# Editing a minibinder against a Nitrospirota protein

The target is a penicillin-binding C-terminal domain-containing protein from Nitrospirota.

Target sequence: MKKLFLTLTIILSMTGTVFAGPERVTLITEDEGAMKDAPPGLYDVGRVLNTGPEIKIISPEIADEYHPPVDINIVFEPTDDAKVDMSKFKVEYIKIMSLDITDRFLQYTTKDGIRIKNADFPRGKHKLKVTIGDDHGGITEEIFTVKLL

Starting binder: QPTKEEILANFAKDAIENPELLETPAIYGDLREFLLEVMGLTPEELEAQMRAIREEIERRRRQ

Predicted starting complex, target first:
């Protein structure tokens, strides 16, 4: 009696939750993507000496062109004796004006990095500035650029 | 969607740190068009923020 009832309940629960297809993660709206580009040199990385965790862009690699959706894999590598400080995590979308879009990334981000499956962007070139710090007062900024067809 | 408050805060930070946004007419023209026509700021909201930005720039100069 108990075994049969439990088996039926488990099957119903699994069928209810397993069949969601892959969902696209919208990071940039079409209106935001239509903003004019920043002039060269505006908002450049390198205004601050990078003293924090290393930011490694694993995917998408430096690439000519992508078709959406894309997978994002960015790794934070602190020094041996420092720990990543997530309170210093920031992502900015860089166009003629910059937009703080950190909240769109938080659920995909840990002290180890950013992992987003099926990230969706409008067509065009997108520049993001990723900021992270550590518990030794270190700060690192890196530019992540993607071009979508 | 960012709020008007978030947009104004981002604009203020950018303009204070990069005065050429306000000093180059073509750049400011494109930025103003985006702020008013896409992000829905009123001219009055933008003018108020411009005053606050100028005051902050002057304050930093006096330090």

All structures and binding changes here are computed predictions, not laboratory measurements.

## Variant 1

Problem: What's the likely effect of changing the binder's D to E at position 14, N to F at 18, F to L at 34 and L to M at 35? D14 hydrogen-bonds to target Y43 and S98, and N18 touches target L42 and Y43. F34 meets target M35, while L35 grazes target M97.

Solution: Likely a large loss in binding, so the starting design remains the incumbent. No reliable pose emerges, and no single edit can be blamed.

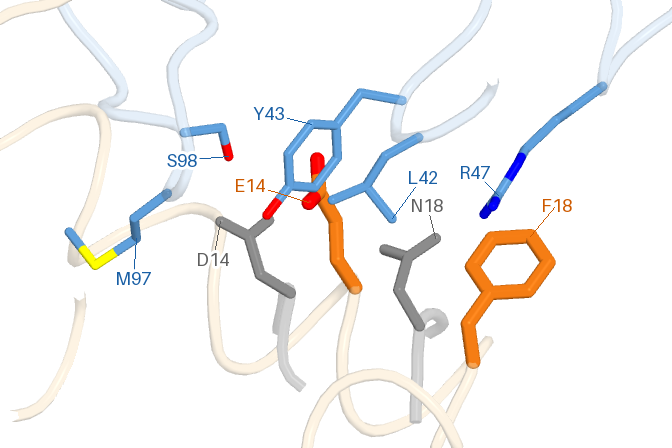
D to E at 14 and N to F at 18 on the earlier pose, old side chains gray and new orange, with target L42, Y43 and S98 in blue. Only one of the repeated predictions is pictured each time, with dashes for its possible hydrogen bonds; the text counts only contacts that most of the models share.

## Variant 2

Problem: How would I to T at position 7, F to M at 11, E to R at 17 and D to H at 30 change the interaction? I7 and F11 rest against target M97, E17 has no stable partner, and D30 forms a salt bridge with target K36.

Solution: They are predicted to weaken it greatly, leaving the pose uncertain. Reduced hydrophobic packing and loss of the salt bridge could both contribute.

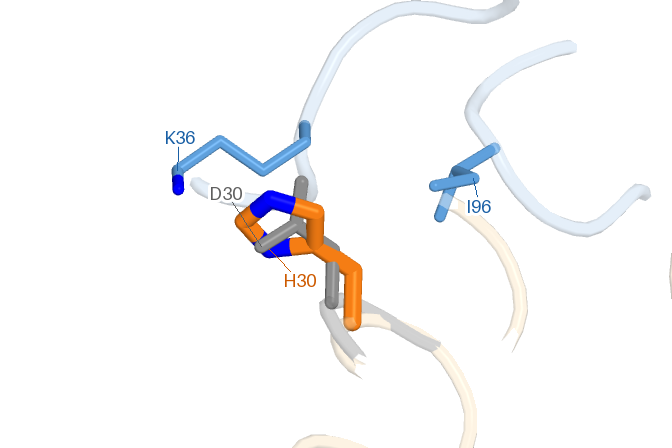
D to H at 30 on the earlier pose, with target K36 and I96.

## Variant 3

Problem: Is N to F at position 18 with D to E at 30 an improvement or a regression? Loop residue N18 touches target L42 and Y43, and D30 pairs with target K36.

Solution: A large predicted regression, without a dependable pose. Glutamate keeps the charge, so its extra length, the bulky phenylalanine or both may be responsible.

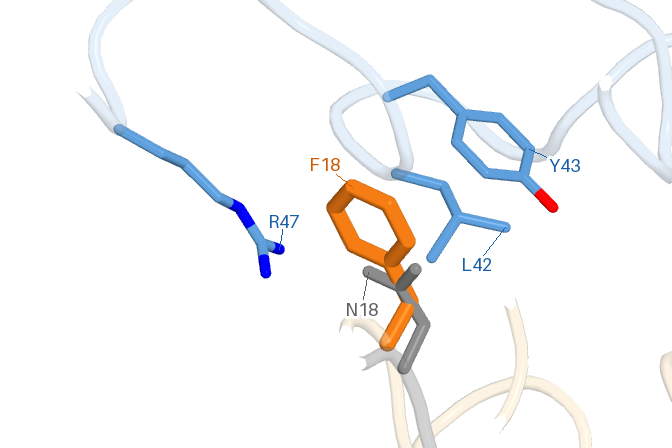
N to F at 18, with target L42, Y43 and R47.

## Variant 4

Problem: Should D to V at position 14 with L to F at 31 be considered a downgrade? D14 hydrogen-bonds to target Y43 and S98, and L31 lies against target M97.

Solution: Yes, a steep predicted downgrade, with no trustworthy placement. Branched valine may suit the first helix poorly, or phenylalanine may crowd target M97.

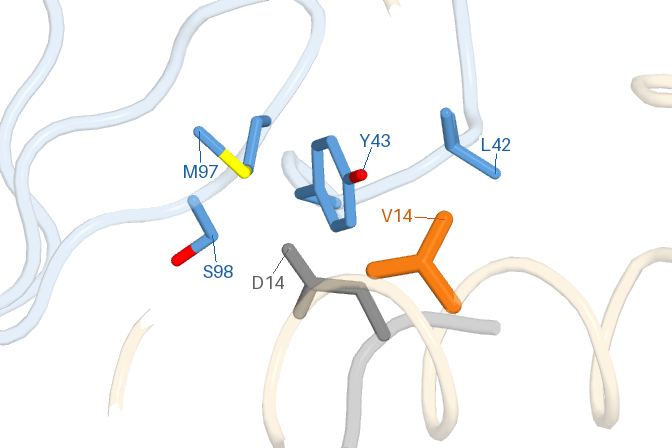
D to V at 14, with target Y43, M97 and S98.

## Variant 5

Problem: With I to G at position 7 and D to Y at 14, would the binder hold on more firmly? Both sit in the first helix, I7 against target M97 and D14 against target Y43 and S98.

Solution: No, it is expected to hold far less firmly, and its pose is unresolved. Glycine removes a packing side chain and tyrosine may be too large, but their effects are not separated.

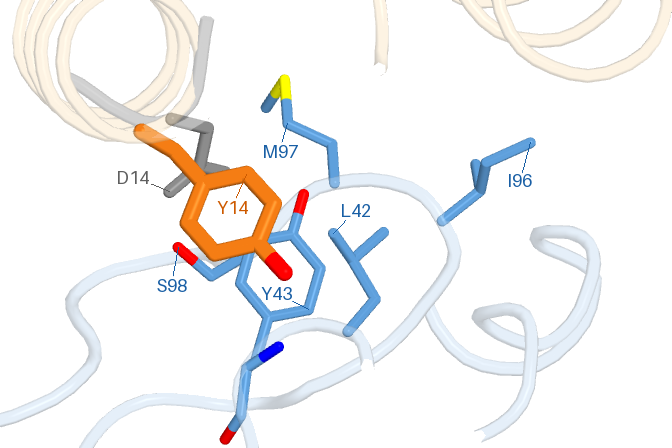
D to Y at 14 on the earlier pose, with target Y43, M97 and S98.

## Variant 6

Problem: Does D to Q at position 30 retain, exceed or fall short of the incumbent's binding? D30, in the third helix, forms the salt bridge to target K36.

Solution: Predicted binding falls far short, and no clear pose forms. This lone edit suggests that the charge pairing matters, since neutral glutamine cannot reproduce it.

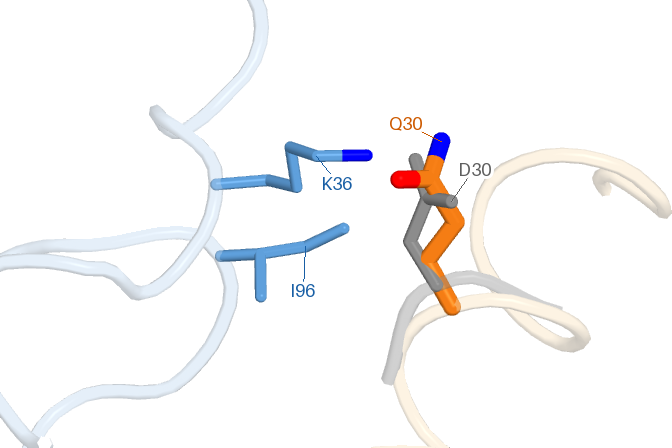
D to Q at 30 on the earlier pose, with target K36 and I96.

## Variant 7

Problem: What's the likely effect of E to W at position 17, N to D at 18, E to L at 20 and V to G at 38? E17 lacks a stable partner, N18 touches target L42 and Y43, E20 meets target L42, and V38 meets target D31.

Solution: Likely a large loss, leaving the starting design in place. There are no reliable contacts to explain it, though glycine may loosen the third helix.

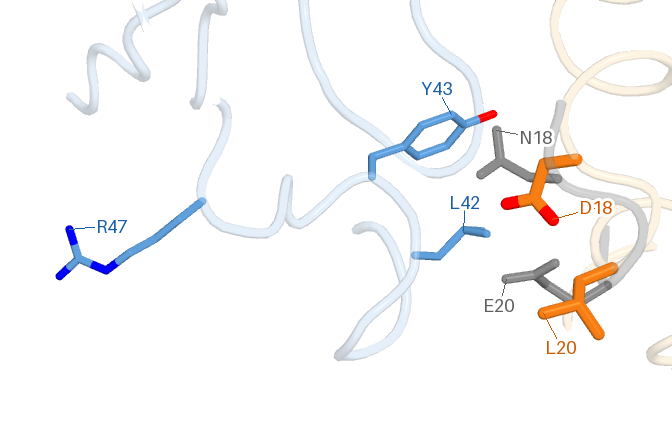
N to D at 18 and E to L at 20, with target L42, Y43 and R47.

## Variant 8

Problem: How would P to R at position 2 and F to W at 34 change the interaction? P2, in the opening loop, brushes target E32 and R104. F34, in the third helix, rests on target M35.

Solution: They are predicted to strengthen it, and this variant becomes the incumbent. R2 forms a salt bridge with target E32 and a hydrogen bond to the target D100 backbone, despite nearing the like-charged target R104. W34 covers target D31, M35 and M97 and hydrogen-bonds to the D31 backbone. Tryptophan's broader ring and NH donor plausibly help, but either edit could supply the gain.

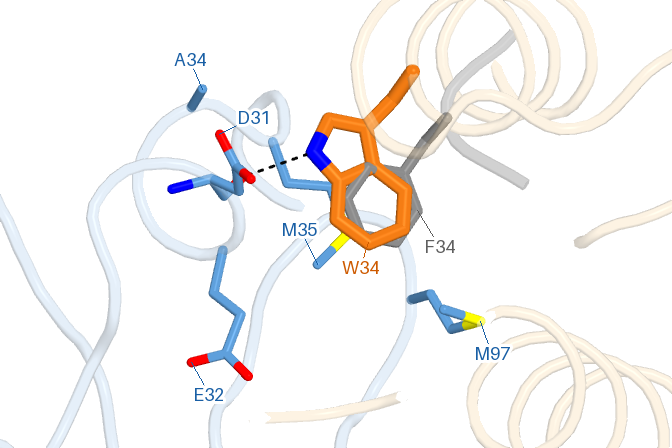
F to W at 34, with target D31, M35 and M97.

## Variant 9

Problem: Is F to W at position 11 an improvement or a regression? F11 presses against target M97 from the first helix.

Solution: A predicted regression. W11 still meets target M97, and binder D14 regains a hydrogen bond to target S98, so the contacts do not explain the loss.

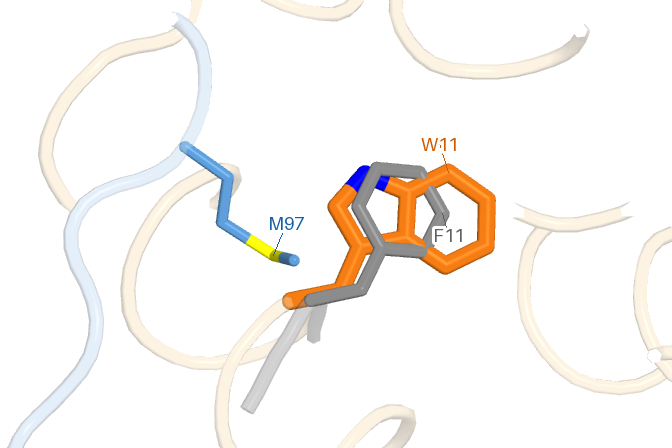
F to W at 11, with target M97.

## Variant 10

Problem: Is D to A at position 14 a downgrade? D14 touches target Y43, M97 and S98, hydrogen-bonding to Y43 and the S98 backbone.

Solution: No, it is computed to be a lateral move and is not kept. A14 touches only target M97, suggesting that those hydrogen bonds are dispensable in this incumbent.

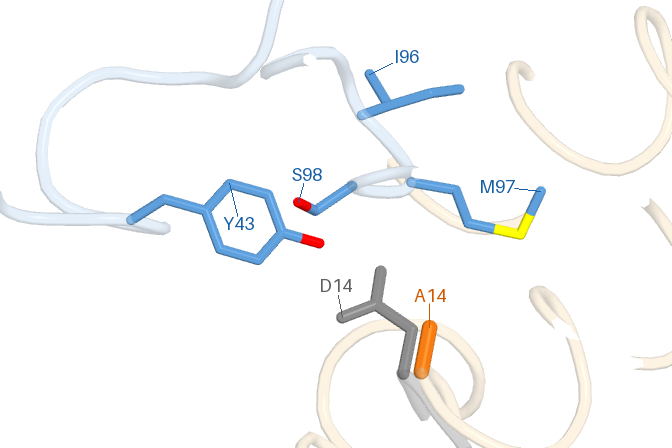
D to A at 14, with target Y43, M97 and S98.

## Variant 11

Problem: With L to M at position 31, would the binder hold on more firmly? L31 sits against target loop residues I96 and M97.

Solution: No, less firmly, according to the prediction. M31 keeps both partners, while binder contacts around target L42 and Y43 rearrange. Flexible methionine may fit less well, though the cause is unclear.

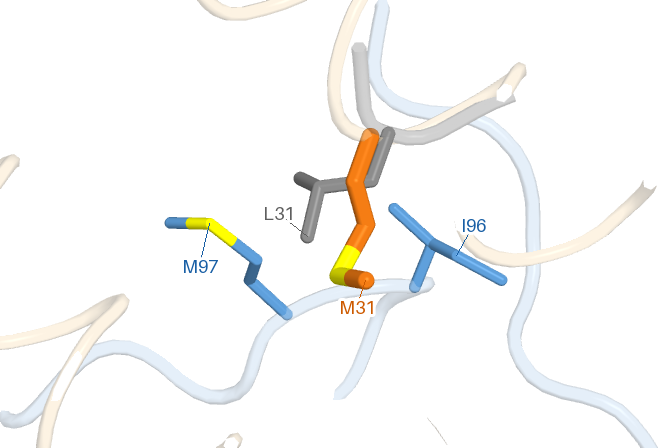
L to M at 31, with target I96 and M97.

## Variant 12

Problem: Does D to S at position 14 with L to S at 31 retain, exceed or fall short of the incumbent's binding? D14 contacts target Y43, M97 and S98, and L31 contacts target I96 and M97.

Solution: It retains the predicted binding, and the incumbent stays. S14 hydrogen-bonds to the target S98 backbone, while S31 only skims leucine's former partners. A new salt bridge from binder K13 to target D100 may offset the lost packing.

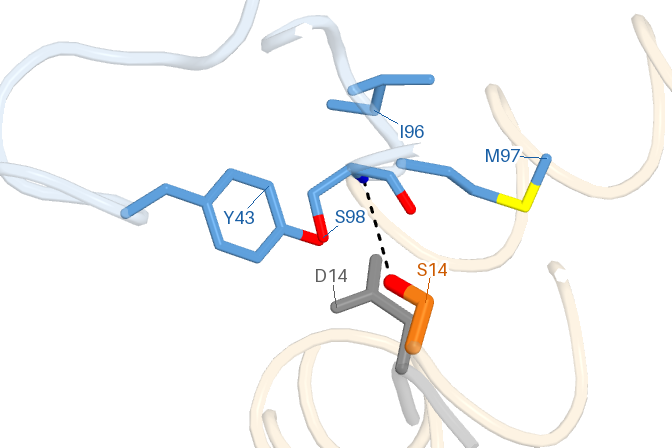
D to S at 14, with target Y43, M97 and S98.

## Variant 13

Problem: What's the likely effect of N to S at position 10? N10, in the first helix, touches target L99 and hydrogen-bonds to the target backbone at S98 and D100.

Solution: Likely a gain in binding, and the edit is carried forward. S10 now lies against target M97, binder R2 reaches target L99, and binder D14 adds a hydrogen bond to target S98. The shorter side chain may let the helix settle better against this loop.

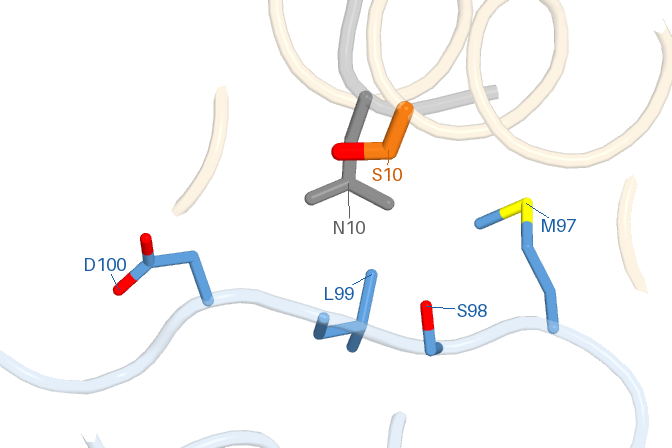
N to S at 10, with target M97, S98, L99 and D100.

## Variant 14

Problem: How would D to G at position 14, E to K at 17, L to A at 21 and R to A at 32 change the interaction? D14 hydrogen-bonds to target Y43 and S98, and L21 grazes target L42, Y43 and I96. E17 and R32 make no lasting contact.

Solution: They are predicted to strengthen it, and all four enter the incumbent. The pose shifts, and K17 forms a salt bridge with target D100, though it also nears the positive target K90. G14 and A21 make only glancing contacts, and A32 has no stable one. Binder R2 leaves target E32, L99 and D100 for T26 and T29. Charge reversal and reduced bulk may together favor the new seating, but no edit is isolated.

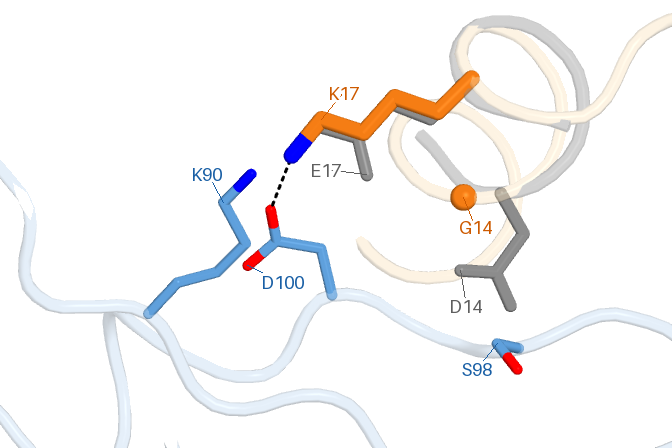
D to G at 14 and E to K at 17, with the old binder laid onto the new pose beside target K90, S98 and D100.

## Variant 15

Problem: Is L to F at position 35 with E to A at 55 an improvement or a regression? These residues, in the third and fourth helices, have no consistent target partners.

Solution: Neither; it is predicted to perform on par and is set aside. Neither new side chain engages the target, which may be why little changes.

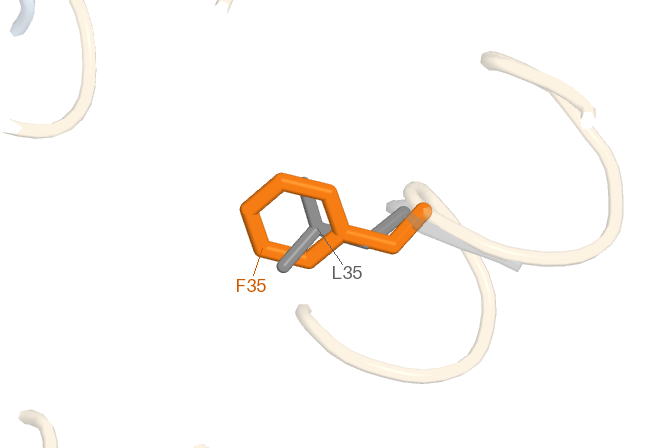
L to F at 35, with no target residue near enough to draw.

## Variant 16

Problem: Should Q to Y at position 49 be considered a downgrade? Q49, in the fourth helix, makes no stable target contact.

Solution: Yes, a predicted downgrade. Y49 also lacks a partner, while binder M39 loses contact with target D31 and binder F11 picks up target M35. Any effect appears indirect, and these contacts leave it unexplained.

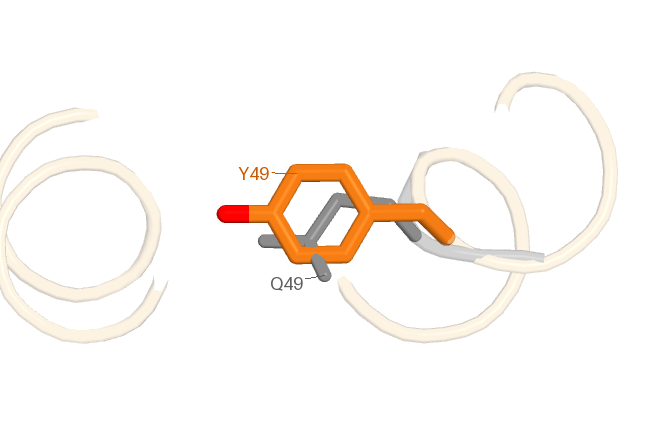
Q to Y at 49, with no target residue near enough to draw.

## Variant 17

Problem: With A to E at position 26, would the binder hold on more firmly? A26, in the third helix, has no regular contact with the target.

Solution: No, it is expected to hold about as firmly as before, so the incumbent stays. E26 finds no partner either, probably leaving its charge to the solvent.

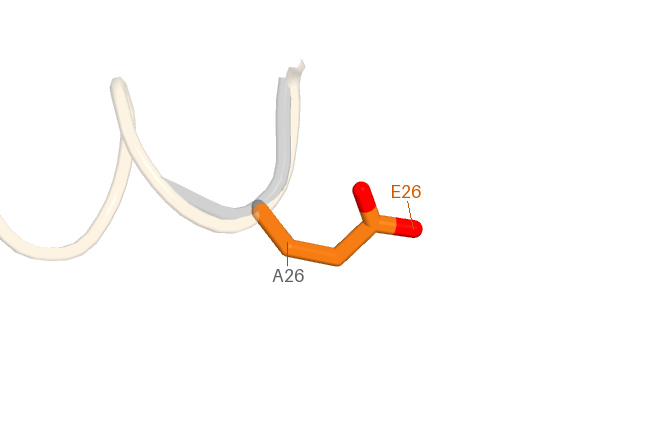
A to E at 26, with no target residue near enough to draw.

## What this target wants

The best design is variant 14, which inherits the edits of variants 8 and 13 and is predicted to bind far better than the start.

Final binder: QRTKEEILASFAKGAIKNPEALETPAIYGDLAEWLLEVMGLTPEELEAQMRAIREEIERRRRQ

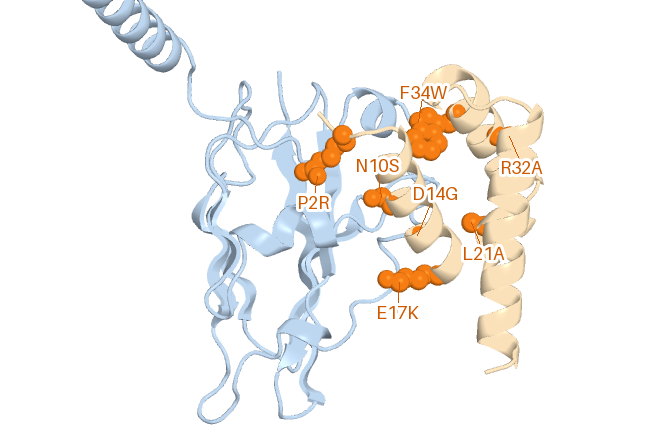
The final complex, target pale blue and binder pale orange, with side chains that differ from the start as orange spheres.

The predictions favor hydrophobic cover for the target loop bearing I96, M97 and L99, supplied by binder F11, A15, L22 and L31. Binder W34, V38 and M39 extend the packing around target D31, with the tryptophan also bonding to its backbone and reaching target M35.

Around this patch, they favor complementary charges: binder D30 for target K36, binder K13 for target D103, and binder K17 for target D100. Binder R2 and I7 add contacts around target T29. Small residues suit the first helix where it faces the target loop. Serine at 10 helps on its own and, in the final pose, hydrogen-bonds to target R104 and the D100 backbone. Position 14 tolerates alanine, serine or glycine.

The predictions argue against glutamine at binder position 30, tryptophan at 11, methionine at 31 and tyrosine at 49. Glutamate, valine or tyrosine at 14 and replacements for N18 also warrant caution, although they appear only alongside other edits.